# Shaping a nanobody against a Veillonella beta-sandwich protein

A lysine projects from a beta strand, its positive charge close to a patch of aromatic side chains. This site belongs to our target, an LtfC/p132/Gp6 beta-sandwich domain-containing protein from Veillonella.

Target sequence: MKEYDFNLHIGQDYGLTYVIEGGGPYDGCTAIMKIRRKPDTVAILTVDGVIEGNRITFRINGNDTVNKVDAKDVHQYDAFIYNDEHSIKLGFGEVNIIQDIARH

Starting nanobody: QVQLVESGGGLVQAGGSLRLSCAASGSISRNNVMGWYRQAPGKQRELVATIFDGDVTKYADSVKGRFTISRDNAKNTVYLQMNSLKPEDTAVYYCRHLPLGDTLSIAYWGQGTQVTVSS

The two are predicted to dock like this:
Amino acid sequence: MKEYDFNLHIGQDYGLTYVIEGGGPYDGCTAIMKIRRKPDTVAILTVDGVIEGNRITFRINGNDTVNKVDAKDVHQYDAFIYNDEHSIKLGFGEVNIIQDIARH
Amino acid sequence: QVQLVESGGGLVQAGGSLRLSCAASGSISRNNVMGWYRQAPGKQRELVATIFDGDVTKYADSVKGRFTISRDNAKNTVYLQMNSLKPEDTAVYYCRHLPLGDTLSIAYWGQGTQVTVSS
């Protein structure tokens, strides 16, 4: 489990890859990232992770962020991998929302 | 400490429908996966469906298109709508709750509800 804050530029794709040491393969597991505008609110983005051996990649589609995120709020995320018996929290942190001057 | 109470099982003719419910109570974490598993006589327990939040779902191939899982997060209740039931769906159906959090997760299981599908 890793705390990692990242910048999310509205409308731009972003990717995170987690490598789990000492375990795997995780085939058959579900990998999910949830992004929320505020703690204890419903998620505004749900991102499926792609599992390849001990690597889990989340790709946030920039188009999905338009009109859903707000630079005035501190956004938060967490990410999990789980199956029928076990779960691992992959990471968590703050998401800094950046509205670029040259909007699309 | 999570308690699970299943309901909605019973006897139904092939082609019929049933809706199972499972209410969770106790210390419910915000992030959790709920699901349904089933065990037929002489067989191992198998996954039927799971749901995380309200939108991340997974189904066994044998029930896709016939069963629908949903949940009411305010009531901590998960539902399984079972349509087009077949005799091979006969089993004890178990509710499962898996907390997703920072600490060691322990899955919780209900006591099961019998579903019997007659031909």

All structures and binding effects here are computed, and would take experiments to confirm. Numbering runs sequentially along each chain, without an antibody scheme, and residues belong to the binder unless marked as the target's.

At the start, the CDR1 loop lies against target R36, CDR2 pairs D53 and D55 with target K34, and CDR3 covers target F80 and Y82.

## 1. V33W

Is the V33W variant a weaker or stronger partner for the target? Weaker, by prediction.

V33 in CDR1 rests against target Y82. With tryptophan, no reliable bound arrangement emerges, perhaps because the double ring is too large for the space. The starting design remains the running best.

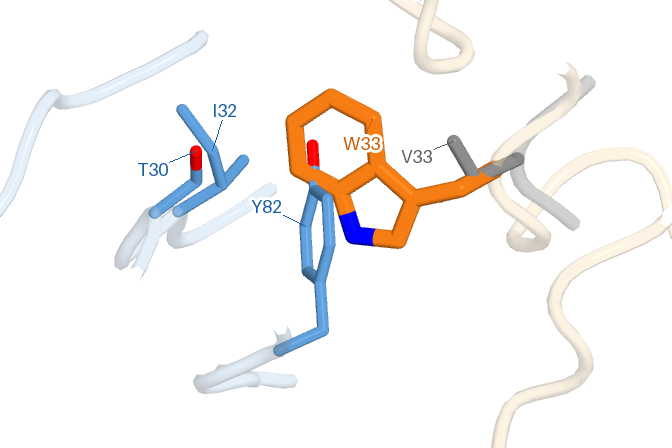
V33W overlaid on the earlier pose near target I32 and Y82, with the old side chain gray, the new one orange and target residues blue. The close-ups each come from a single predicted structure, whose polar contacts are dashed; only those that persist from model to model count as bonds in the text.

## 2. F52Y

Is F52Y likely to harm binding? No, it is predicted to help.

F52 in CDR2 touches target I32, K34 and F80. Tyrosine keeps the first two, while both it and N31 lose touch with target F80. An added hydroxyl may suit this partly polar surface, though no new contact explains the gain. F52Y is carried forward.

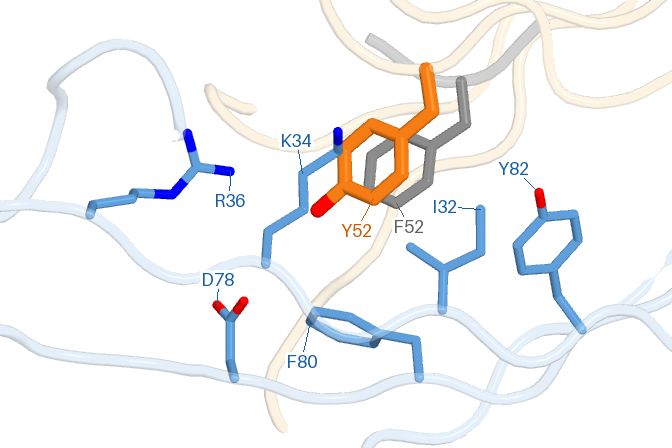
F52Y with target I32, K34, F80 and Y82.

## 3. D53H and L104I

Are D53H and L104I expected to increase affinity? No, a large decrease is expected.

D53 forms salt bridges with target K34 and R36, and L104 leans on target H86. The variant cannot be placed with confidence. Losing the negative charge between two basic residues is a plausible cause, but this step does not separate the mutations. Both are dropped.

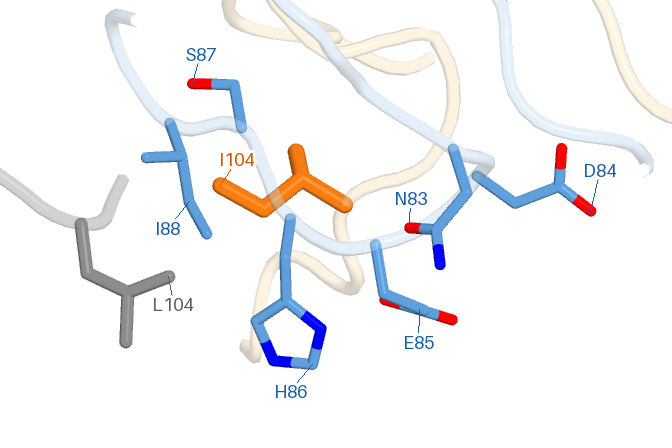
L104I overlaid on the earlier pose near target H86, S87 and I88.

## 4. G101R

Is G101R affinity-enhancing, affinity-reducing or neutral? Affinity-enhancing, as modelled.

G101 in CDR3 only grazes target F80 and K89, and arginine adds just a glancing approach to target S87. Elsewhere, V56 comes to rest on target I32. These small changes leave the benefit largely unexplained. G101R joins the running best.

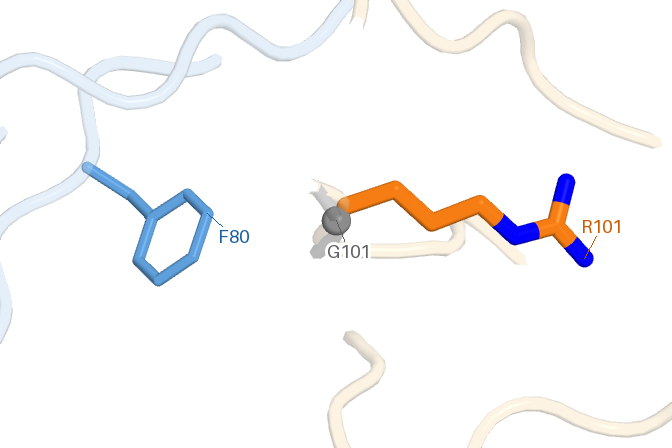
G101R beside target F80.

## 5. R96E and S105R

Compared with the running best, do R96E and S105R improve binding? No, predicted binding declines sharply.

R96 hydrogen-bonds to the backbone of target N83 and D84, while S105 pairs backbone to backbone with target S87. The variant has no dependable pose. Glutamate cannot donate arginine's hydrogen bonds and may be repelled by this acidic loop, and a bulky R105 could disturb the pairing. Neither is kept.

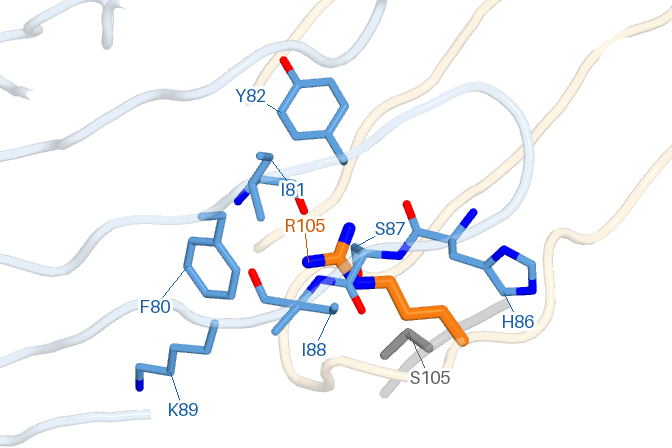
S105R overlaid on the earlier pose near target H86, S87 and I88.

## 6. D102N

Does D102N make a weaker or stronger partner? A much weaker one, the prediction says.

D102 in CDR3 touches target M1 and forms a salt bridge with target K89. Asparagine is nearly the same size but uncharged, and no convincing complex results, suggesting that the charge matters in this design. D102 stays.

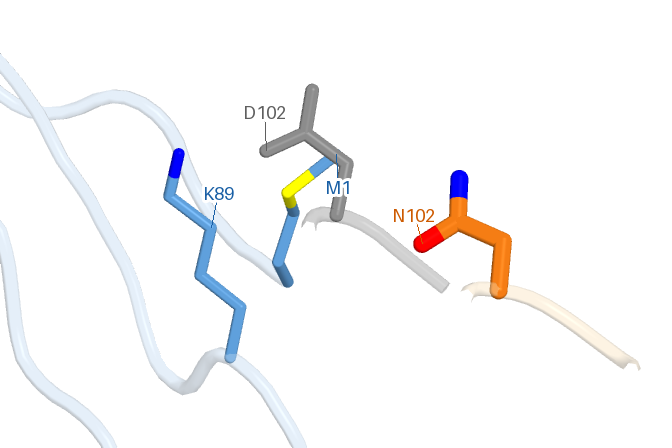
D102N overlaid on the earlier pose near target M1 and K89.

## 7. R30Y

Is R30Y likely to harm binding? Yes, it is predicted to be harmful.

R30 in CDR1 lies against target D40 and pairs with its charge. Tyrosine keeps the contact without the salt bridge, and V56 slips off target I32. The ring seems to gain nothing that offsets these losses, and R30 is retained.

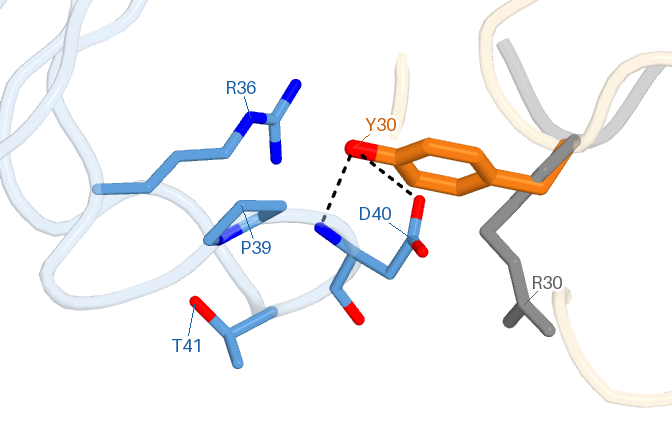
R30Y with target R36, D40 and T41.

## 8. L100E

Is L100E expected to raise affinity? No, a steep fall is expected.

L100 in CDR3 sits on the ring of target F80. With glutamate, the binder's placement becomes uncertain, probably because pulling a carboxylate out of water onto a nonpolar surface is costly. Leucine stays.

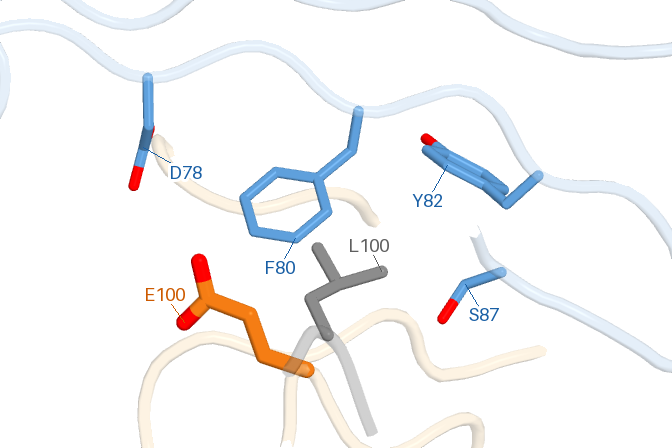
L100E overlaid on the earlier pose near target D78, F80 and Y82.

## 9. R101W and D102E

Do R101W and D102E enhance affinity, reduce it or leave it alone? They greatly reduce computed affinity.

R101 only skims the target, whereas D102 meets target M1 and K89. No trustworthy pose is found for the variant. Glutamate preserves the charge, so its extra length, the bulk of tryptophan, or both may be responsible. The pair is discarded.

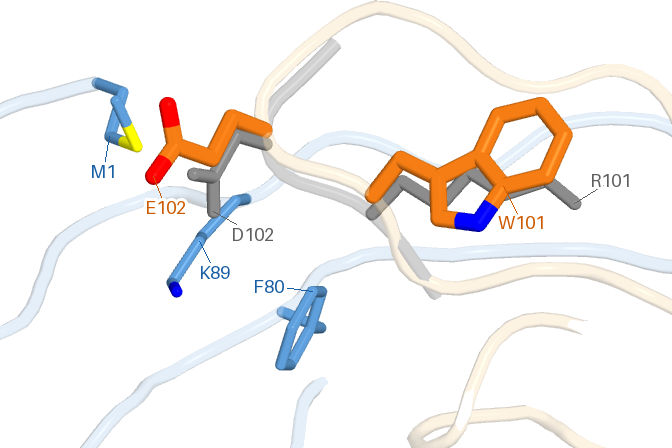
R101W and D102E with target M1, F80 and K89.

## 10. R30F and G54D

Does the version with R30F and G54D bind better than the running best? Yes, predicted binding improves.

F30 gives up the salt bridge but spreads over target R36, D40, T41 and V42. G54 in CDR2 has no lasting contact, whereas D54 forms a salt bridge with target K34, hydrogen-bonds to target T46 and touches target A43. It takes over both polar links from D55, perhaps reaching them more comfortably.

Hydrogen bonds also appear from N31 to target R36 and from Y52 to target Y82. Both mutations are carried forward, their separate shares unresolved by this step.

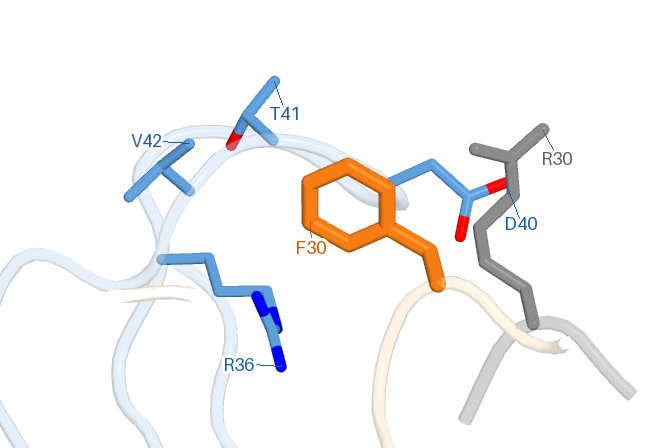
R30F with target R36, D40, T41 and V42.

## 11. F30G

Is the F30G variant a weaker or stronger partner? Neither, as far as the prediction shows.

Glycine loses the ring's contacts with target R36 and D40 to V42, while framework R45 gains a salt bridge to target D84. The ring appears dispensable, which points indirectly to G54D as the more useful part of step 10. The running best keeps F30.

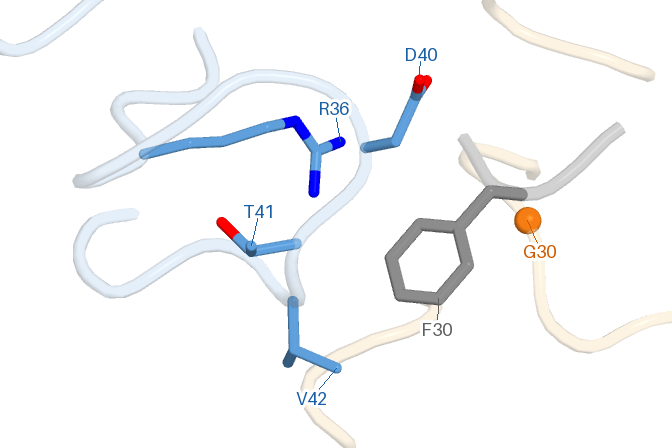
F30G with target R36, D40, T41 and V42.

## 12. R101G

Is R101G likely to harm binding? No, it is predicted to be neutral.

Backbone hydrogen bonds from R101 and T103 to target K89 disappear. In exchange, D102 regains its salt bridge to that lysine and L104 touches target I88. The advantage of arginine in step 4 thus seems to depend on the surrounding design. R101 remains.

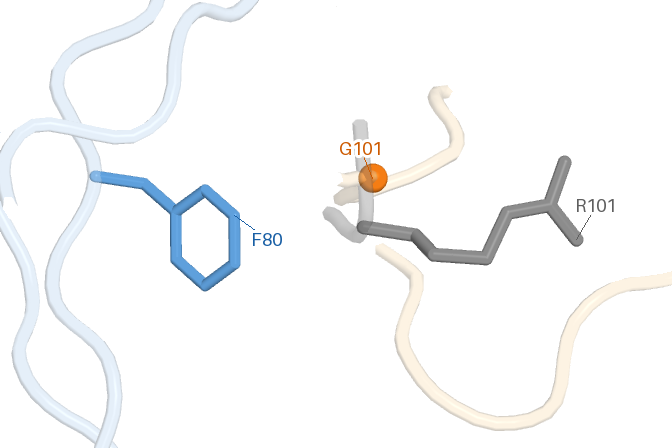
R101G beside target F80.

## 13. L104F

Is L104F expected to increase affinity? No, little change is expected.

Leucine and phenylalanine both rest on target H86, so the larger side chain finds no new partner. Elsewhere, F30 loses contact with target R36. The mutation is not adopted.

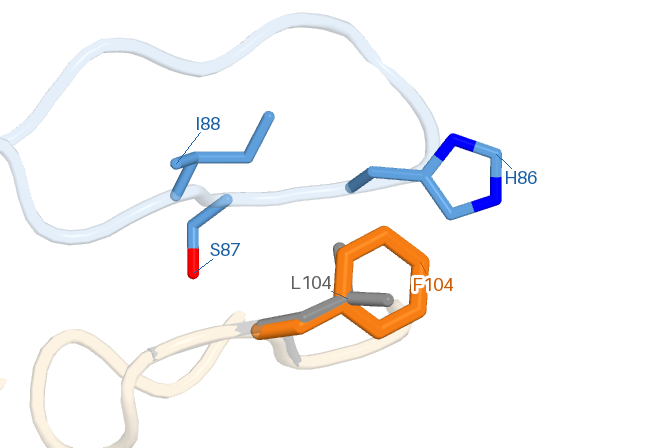
L104F with target H86, S87 and I88.

## 14. L104A

Should L104A count as affinity-enhancing, affinity-reducing or neutral? Neutral, as computed.

Alanine loses the contact with target H86 and merely brushes target S87 and I88. Since both larger and smaller side chains are tolerated here, D53H is the likelier cause of the loss in step 3. The running best is unchanged.

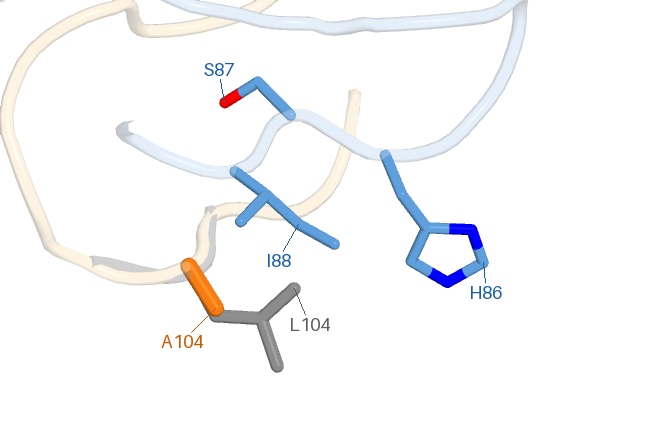
L104A with target H86, S87 and I88.

## 15. N31I and I106K

Against the running best, do N31I and I106K improve binding? Yes, modelled binding improves.

N31 hydrogen-bonds to target R36 and D78, whereas isoleucine simply lies against target R36 and D40, both of which F30 now leaves. I106 rests on target H86, while lysine only skirts target E85 and H86. R96 also loses its bond to target N83.

Isoleucine may fit snugly along the arginine's hydrocarbon stem, and lysine may suit the nearby acidic loop, but the contacts do not settle the cause. Both mutations are kept.

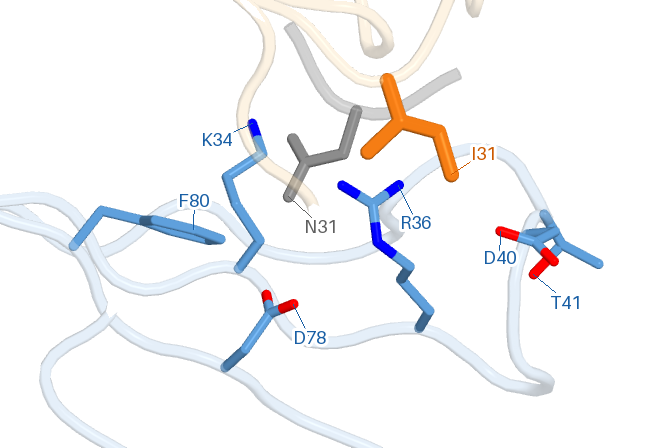
N31I with target R36, D40 and D78.

## 16. D54N and D102N

Do D54N and D102N make a weaker or stronger partner? Far weaker, by prediction.

D54 engages target K34, A43 and T46, while D102 now only grazes target F80 and K89. With both charges removed, no reliable complex emerges. D102N is damaging alone in step 6, so the loss cannot be pinned on D54N. Both aspartates stay.

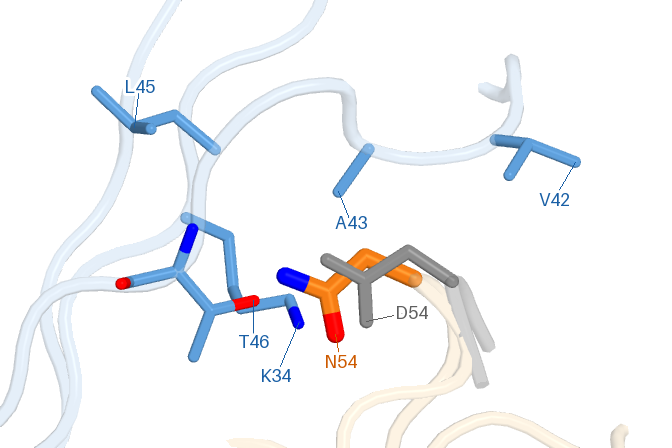
D54N overlaid on the earlier pose near target K34, A43 and T46.

## 17. Y52P

Is Y52P likely to harm binding? Yes, the predicted harm is severe.

Y52 lies across target I32, T46 and Y82, hydrogen-bonding to the last. Proline holds none of these, and neighbouring D53 loses its links to target R36 and A43. Contacts gained by F30, L100 and L104 do not compensate. Besides removing the ring, proline probably distorts CDR2. Y52 is retained.

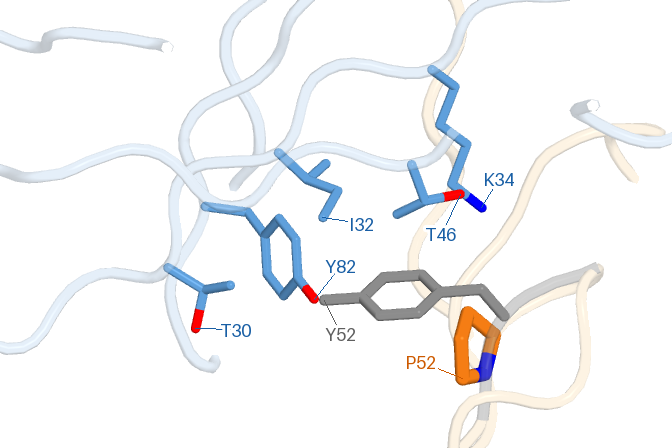
Y52P with target I32, K34, T46 and Y82.

## 18. D54N and K106P

Are D54N and K106P expected to raise affinity? No, a large drop is expected.

K106 has only faint contact with target E85 and H86, but D54 pairs with target K34. The variant cannot be positioned reliably. The lost charge may explain this, and proline could also upset the backbone pairing beside position 106. Neither mutation is kept.

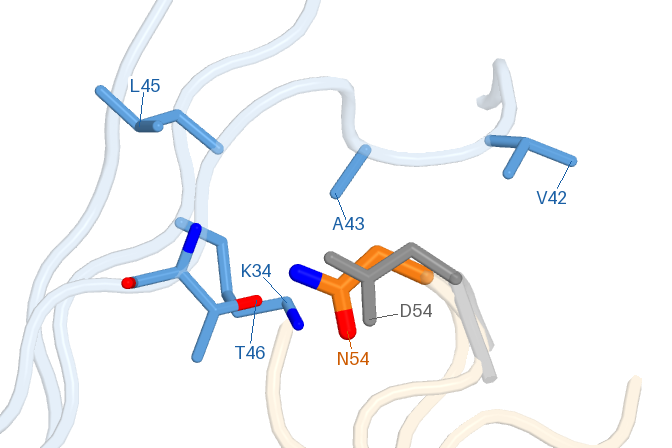
D54N overlaid on the earlier pose beside target K34, V42 and T46.

## 19. D54N and K106Y

Is D54N with K106Y affinity-enhancing, affinity-reducing or neutral? Strongly affinity-reducing, as modelled.

Again the charge facing target K34 is removed, a lightly engaged lysine is replaced, and no credible pose results. All three variants containing D54N fare badly, which implicates that salt bridge, although D54N is never tested alone. The running best stands.

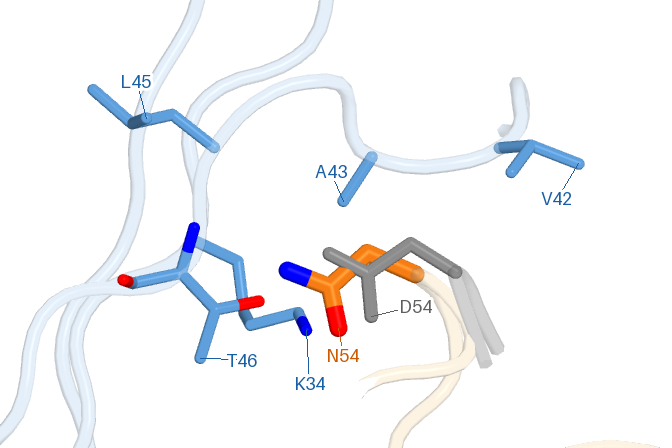
D54N overlaid on the earlier pose among target K34, A43, L45 and T46.

## What this target wants from a binder

The overall best design comes from step 15 and carries R30F, N31I, F52Y, G54D, G101R and I106K. It is predicted to bind far better than the start, with a confidently modelled interface.

Final sequence: QVQLVESGGGLVQAGGSLRLSCAASGSISFINVMGWYRQAPGKQRELVATIYDDDVTKYADSVKGRFTISRDNAKNTVYLQMNSLKPEDTAVYYCRHLPLRDTLSKAYWGQGTQVTVSS

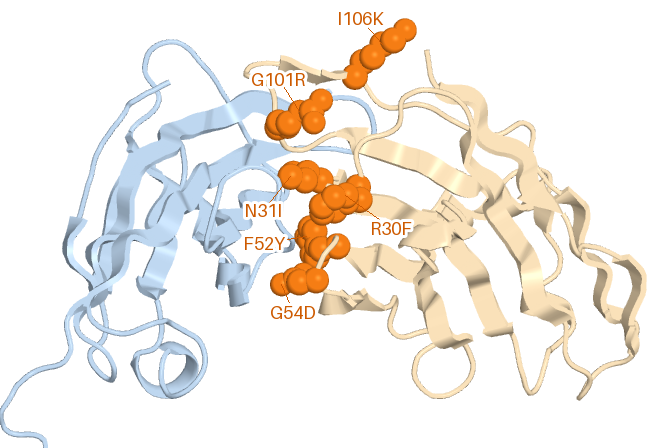
The whole final complex, with the target pale blue, the binder pale orange and side chains that differ from the start as orange spheres.

In CDR2, the predictions favor a tyrosine followed by two acids. Y52 covers target I32, T46 and Y82, D53 pairs with target K34 and R36, and D54 engages target K34 and T46. The target's aromatic patch appears to suit modest hydrophobic side chains, with V33 and L98 on target Y82 and L100 on target F80.

CDR3 is modelled running alongside the target, with T103, S105 and A107 bonding through their backbones to target K89, S87 and E85. R96 and framework Y37 and W109 hold the acidic loop around target D84. The predictions also favor keeping aspartate at 102, although its salt bridge comes and goes, and they support I31 and K106 as a pair.

There is more freedom at position 104, which accepts alanine or phenylalanine, and at 30 and 101, where glycine is tolerated in the step 10 design. The predictions argue against removing the acids at 53, 54 and 102, placing a negative charge at 100, crowding position 33 or putting proline at 52. The evidence for 53 and 54 comes only from paired mutations, as does the warning against R96E with S105R and R101W with D102E.